A protein surface that mixes exposed hydrophobic side chains with acidic ones poses an awkward problem: a binder has to cover the greasy parts without stranding charges away from water. The target here, a thioredoxin-like fold domain-containing protein from a Candidatus Verstraetearchaeota archaeon, offered such a surface to an 87-residue helical minibinder. All structures and binding effects described here were computed, not measured.

Target sequence: MSGNVKKVLIEVLGYPEDYACLTAYMWINEIKELLESDFNVEVETRFKDIREFKELSEAPAILVNGHVVMKGLPSEAGYYYEVIYGFLKKSLSTS

Starting binder: GRSKREKRYLLLEIRTAKKQIEHLEEKEKKSKDGKEDEELRKFVRRLKEKIAEFMERLKEGDEDEAEELVEEIRELNKEIFDFVKSQ

## Design 1: Q20→D and K27→Y

With Q20→D and K27→Y in the binder's first helix, the modelled interface improved. Q20 had only grazed target Y19, T23 and M26, whereas D20 lay against target W27 and hydrogen-bonded to it, a natural pairing of carboxylate and indole NH. K27 had no lasting contact, but Y27 rested on target Y19. Either gain could have mattered, and both mutations entered the running best.

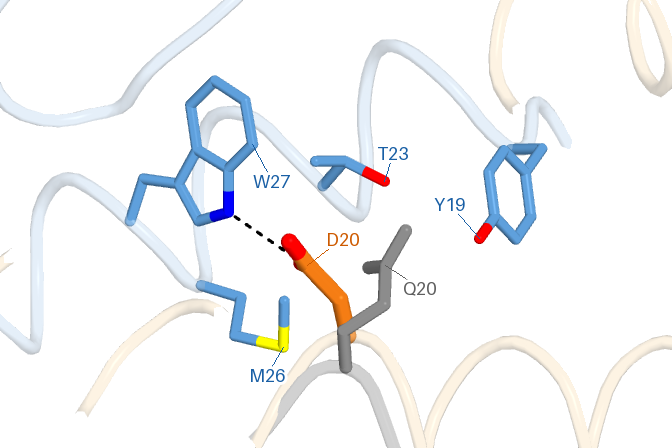
Q20→D beside target Y19, T23, M26 and W27, with the old side chain in gray, the new one in orange and target residues in blue. In every panel, a dashed line is a polar contact in that particular model; the text goes by what most predictions agree on, which may be fewer bonds.

## Design 2: D20→Y and F81→L

D20→Y, together with F81→L in the third helix, was strongly disfavored by the calculation. No reliable binding arrangement emerged. Tyrosine removed the carboxylate facing target W27, while leucine replaced a ring that had lain against target A20 and L73. The two effects could not be separated, and neither mutation was kept.

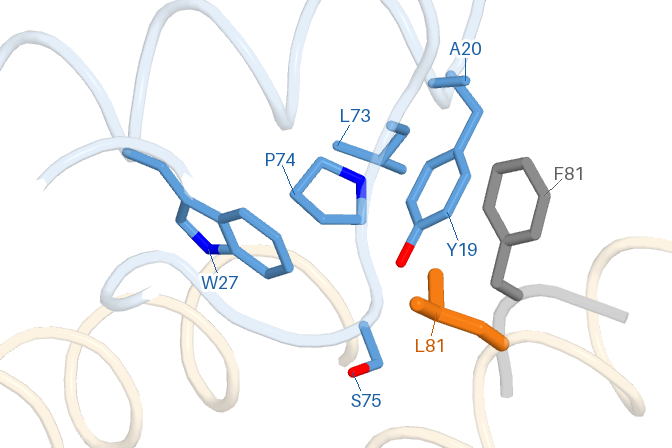
F81→L with target Y19, A20, W27, L73, P74 and S75.

## Design 3: H23→M and V84→I

The design carrying H23→M in the first helix and V84→I in the third was predicted to bind more tightly. M23 gave up histidine's hydrogen bond to target T23 but stayed against target Y19, L22 and T23. I84 touched target Y19, as valine had. Flexible methionine and a slightly larger branched side chain may have fitted this mostly nonpolar patch better. Both were carried forward.

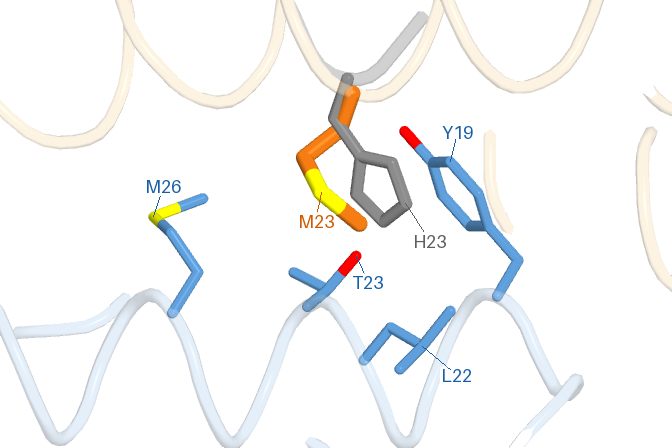
H23→M with target Y19, L22, T23 and M26.

## Design 4: L12→W and E13→D

L12→W and E13→D, neighbors in the first helix, made predicted binding much weaker and were discarded. The complex could not be modelled with confidence. L12 had nestled among target E30, I31, L34, A77 and Y81, where tryptophan may have been too bulky. Aspartate shortened side chain 13 while retaining a negative charge near target E76.

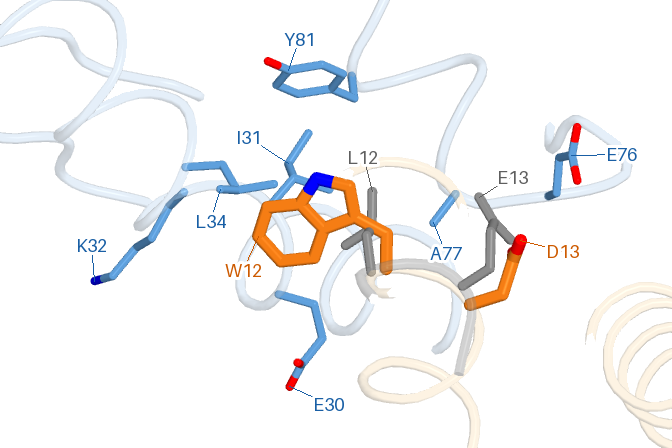
L12→W and E13→D with target E30, I31, K32, L34, E76, A77 and Y81.

## Design 5: K19→P and D20→E

K19→P and D20→E in the first helix left predicted binding about the same. E20 preserved the hydrogen bond to target W27 and reached target M26. P19 kept lysine's contact with M26 but lost the one with target E30. Proline usually strains a helix, so the tolerance was surprising, though the retained hydrogen bond may have helped. The running best stood.

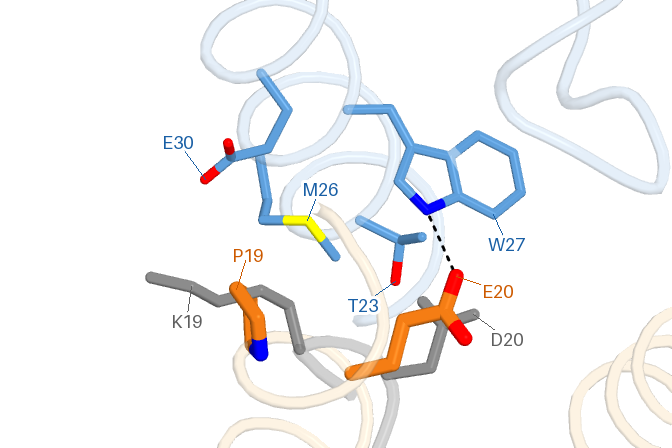
D20→E and K19→P with target T23, M26, W27 and E30.

## Design 6: D20→V and I84→Y

The modelled interface deteriorated sharply with D20→V and I84→Y, and both were dropped. V20 still touched target W27 but could not hydrogen-bond to it, while Y84 met target Y19 just as isoleucine had. The missing hydrogen bond was a plausible cause, although the larger ring at 84 could also have contributed.

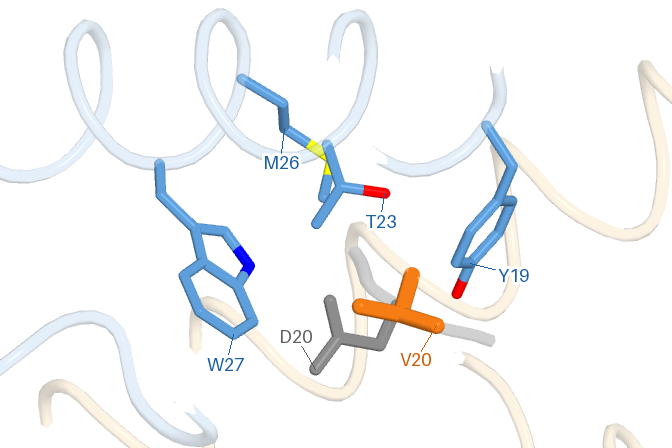
D20→V with target Y19, T23, M26 and W27.

## Design 7: E6→L and E13→M

E6→L and E13→M in the first helix were favored by the calculation and joined the running best. Position 6 had no persistent target contact in either form. E13 had hydrogen-bonded to the backbone of target G78, but placed its charge close to target E76. M13 gave up that bond and lay against E76 without repelling it. Relief of charge repulsion was the likeliest explanation, though the mutations were not tested separately.

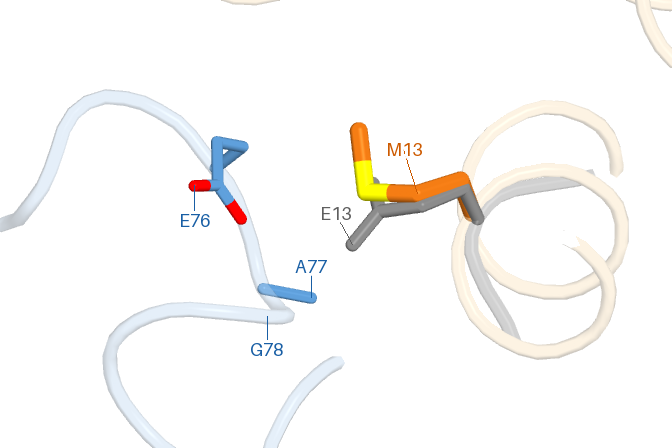
E13→M with target E76, A77 and G78.

## Design 8: K19→Y and F81→I

Combining K19→Y with F81→I gave much weaker predicted binding, and neither was retained. Binder K19 had lain along target M26 and E30, and F81 had sat among target Y19, T23, W27 and L73. Isoleucine probably could not reproduce a flat ring's fit in that aromatic setting, but without a dependable model of the complex, the new tyrosine could not be excluded as a cause.

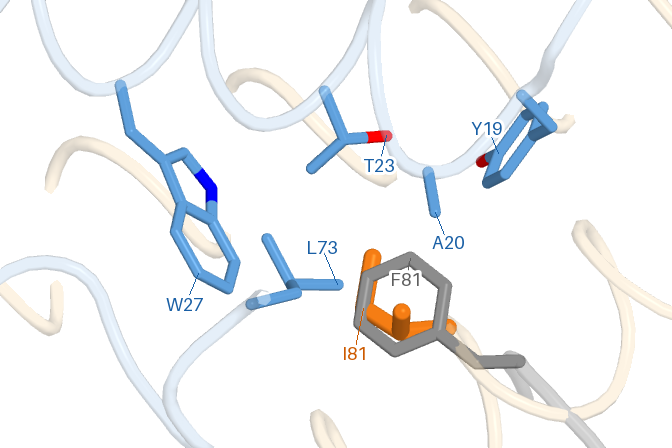
F81→I, laid onto the earlier design's pose, with target Y19, A20, T23, W27 and L73.

## Design 9: E38→A and R74→A

The modelled interface improved with E38→A in the second helix and R74→A in the third. Position 38 made no regular contact before or after. A74 still touched target S75 but lost arginine's salt bridge to target E76. Elsewhere, binder L12 gained contact with target A77, and binder M23 with target M26. The smaller side chain may have let the binder settle differently, or helix-friendly alanine may have steadied its fold. Both mutations were kept.

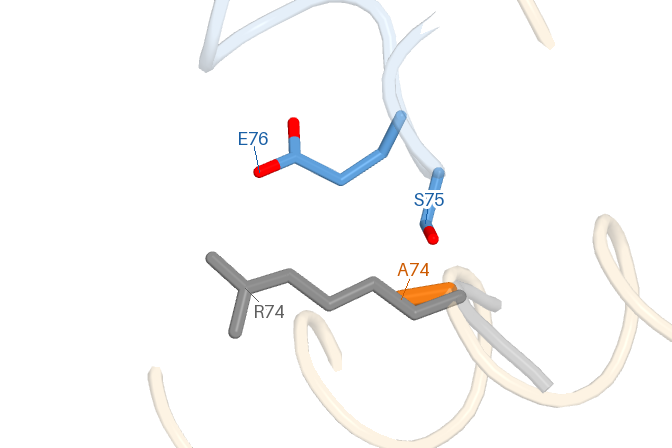
R74→A with target S75 and E76.

## Design 10: D20→W and V70→N

D20→W with the third-helix mutation V70→N was heavily disfavored by the calculation, so the running best was unchanged. The binder had no convincing placement. Tryptophan put a bulky ring where aspartate had accepted a hydrogen bond from target W27, and asparagine put a polar group where valine had leaned on target E76. Either could have disturbed the fit.

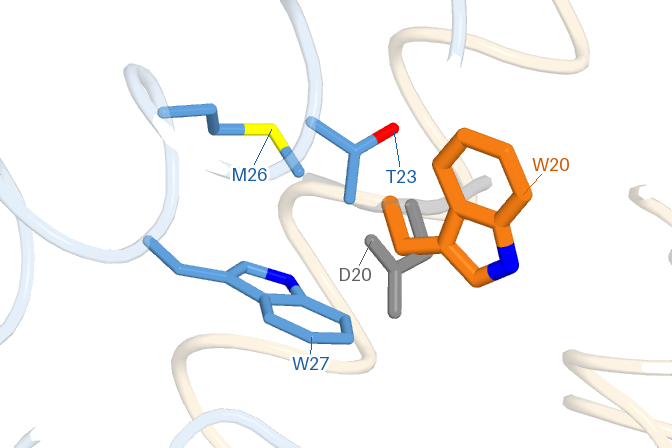
D20→W with target T23, M26 and W27.

## Design 11: L12→H and A74→D

With L12→H and A74→D, the binder was predicted to bind far more weakly, and both were set aside. No trustworthy complex was obtained. Histidine brought a polar ring to leucine's place beside target I31, L34 and A77. Aspartate replaced the alanine next to target S75, potentially reintroducing repulsion with nearby E76.

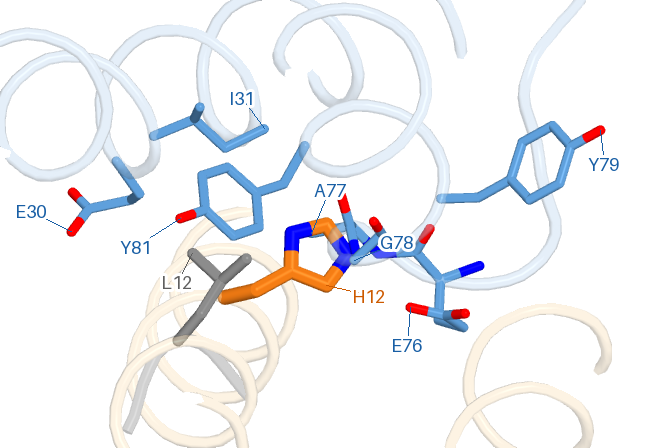
L12→H, laid onto the earlier design's pose, with target E30, I31, E76, A77, G78, Y79 and Y81.

## Design 12: T16→N and F81→Y

T16→N in the first helix and F81→Y caused a large deterioration in the modelled interface and were not adopted. The binder's position became uncertain. T16 had fitted against target W27, E30 and A77, and asparagine lacked its methyl group. Tyrosine preserved the ring at 81 but added a hydroxyl, which may have lacked room or a partner near target W27 and L73.

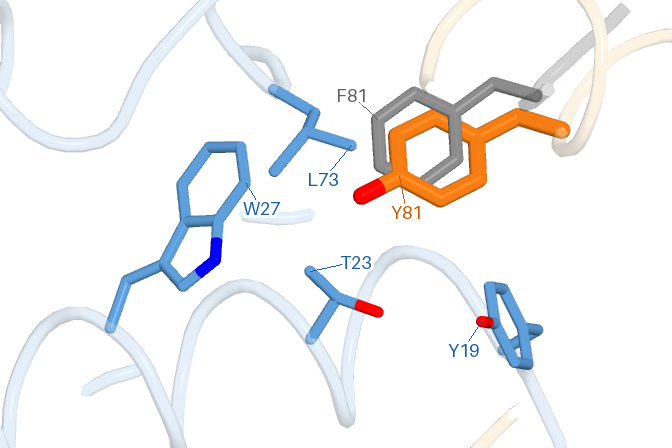
F81→Y with target Y19, T23, W27 and L73.

## Design 13: Y9→M and I73→L

Y9→M in the first helix and I73→L in the third made little difference to predicted binding. Y9 had hydrogen-bonded to target E76 and touched E76, G78 and E82, whereas M9 retained only the G78 contact. Residue 73 merely brushed target S75 in either form. Tyrosine's extra contacts thus appeared dispensable in this pairing, but the running best kept Y9 and I73.

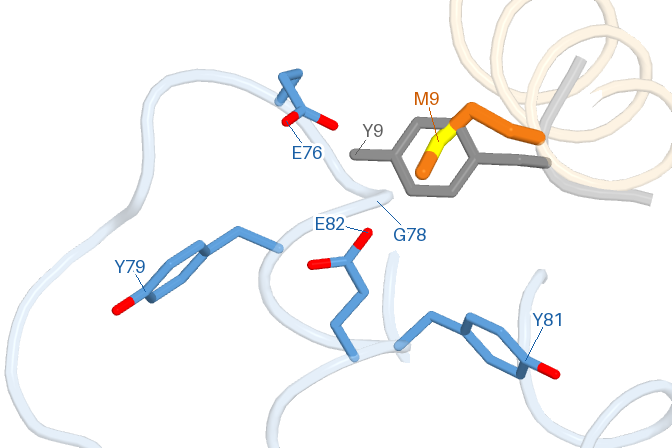
Y9→M with target E76, G78, Y79, Y81 and E82.

## Design 14: K19→A and F81→S

The calculation strongly disfavored K19→A with F81→S, and the pair was rejected. It yielded no credible bound structure. Alanine removed most of the side chain that had reached target M26 and E30, and serine probably left the space beside target W27 and L73 unfilled. Since position 19 had earlier tolerated proline, loss of the phenylalanine was the stronger suspect.

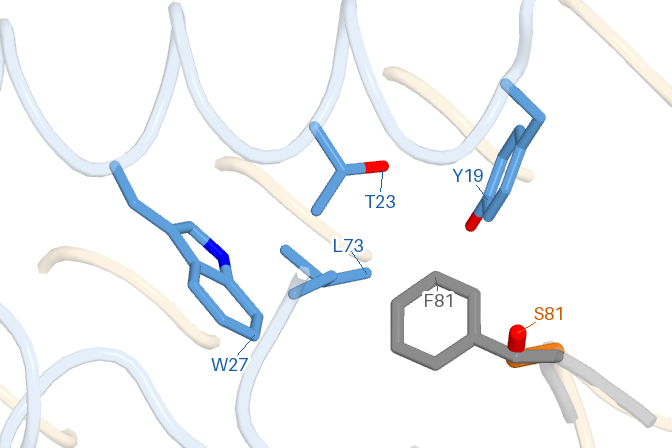
F81→S with target Y19, T23, W27 and L73.

## Design 15: L12→A and A74→N

The design with L12→A and A74→N was predicted to bind more weakly and was not kept. A12 held on to target Y81 but lost leucine's contacts with E30, I31, L34 and A77. N74 reached target E76 as well as S75, while binder Y9, M13 and V70 stopped packing against E76. A new salt bridge between binder K19 and target E30 apparently could not offset the thinner packing.

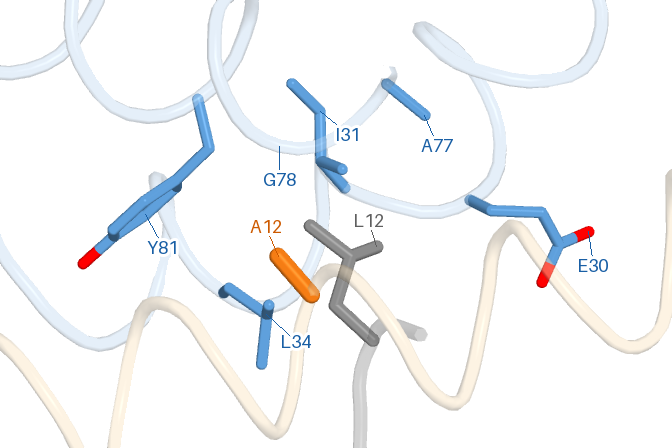
L12→A with target E30, I31, L34, A77, G78 and Y81.

## Design 16: M13→E and A17→G

M13→E and A17→G in the first helix left predicted binding far weaker, with no well-defined complex, and were discarded. Glutamate restored a negative charge where methionine had lain against target E76 and A77. Earlier designs had accommodated E13, however, so charge alone seemed insufficient. A17 had no stable target contact, but glycine may have loosened the main binding helix.

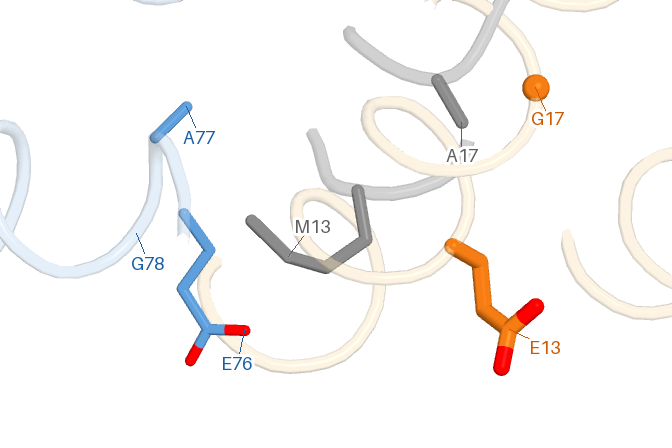
M13→E and A17→G with target E76, A77 and G78.

## What this target wants

Design 9 was the best overall, with a confidently modelled interface and much tighter predicted binding than the start. It carried E6→L, E13→M, Q20→D, H23→M, K27→Y, E38→A, R74→A and V84→I.

Final binder: GRSKRLKRYLLLMIRTAKKDIEMLEEYEKKSKDGKEDAELRKFVRRLKEKIAEFMERLKEGDEDEAEELVEEIAELNKEIFDFIKSQ

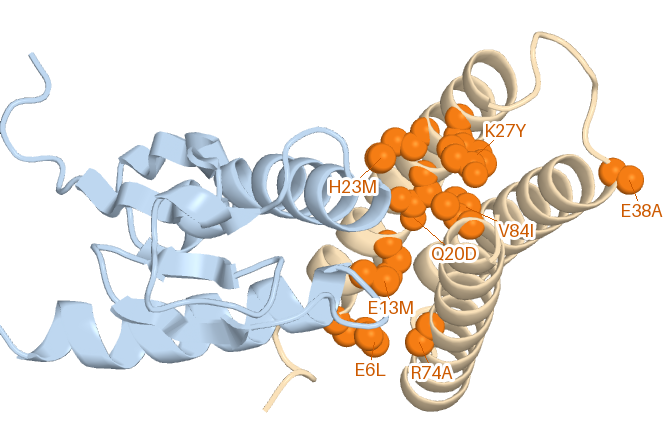
The final complex, with the target in pale blue, the binder in pale orange and side chains that differ from the start as orange spheres.

The predictions favor two hydrophobic anchors: leucine at binder position 12, against target I31, L34, A77 and Y81, and phenylalanine at 81, against target Y19, T23, W27 and L73. Between them, they favor a carboxylate at 20, either aspartate or glutamate, to hydrogen-bond with target W27, and the retained T16 beside it. Binder M23, Y27 and I84 covered the patch around target Y19, while uncharged M13 and small A74 suited the loop bearing target S75 and E76. Binder R5, R8 and R15 formed salt bridges with target E82, D38 and E30/E33, respectively, though they were never varied.

The predictions argue against resizing either anchor or making it polar, replacing the carboxylate at 20 with a hydrophobic or aromatic group, placing acids near target E76, and putting glycine in the first helix. Because every mutation came paired with another, these preferences are inferences, best supported where several designs agreed.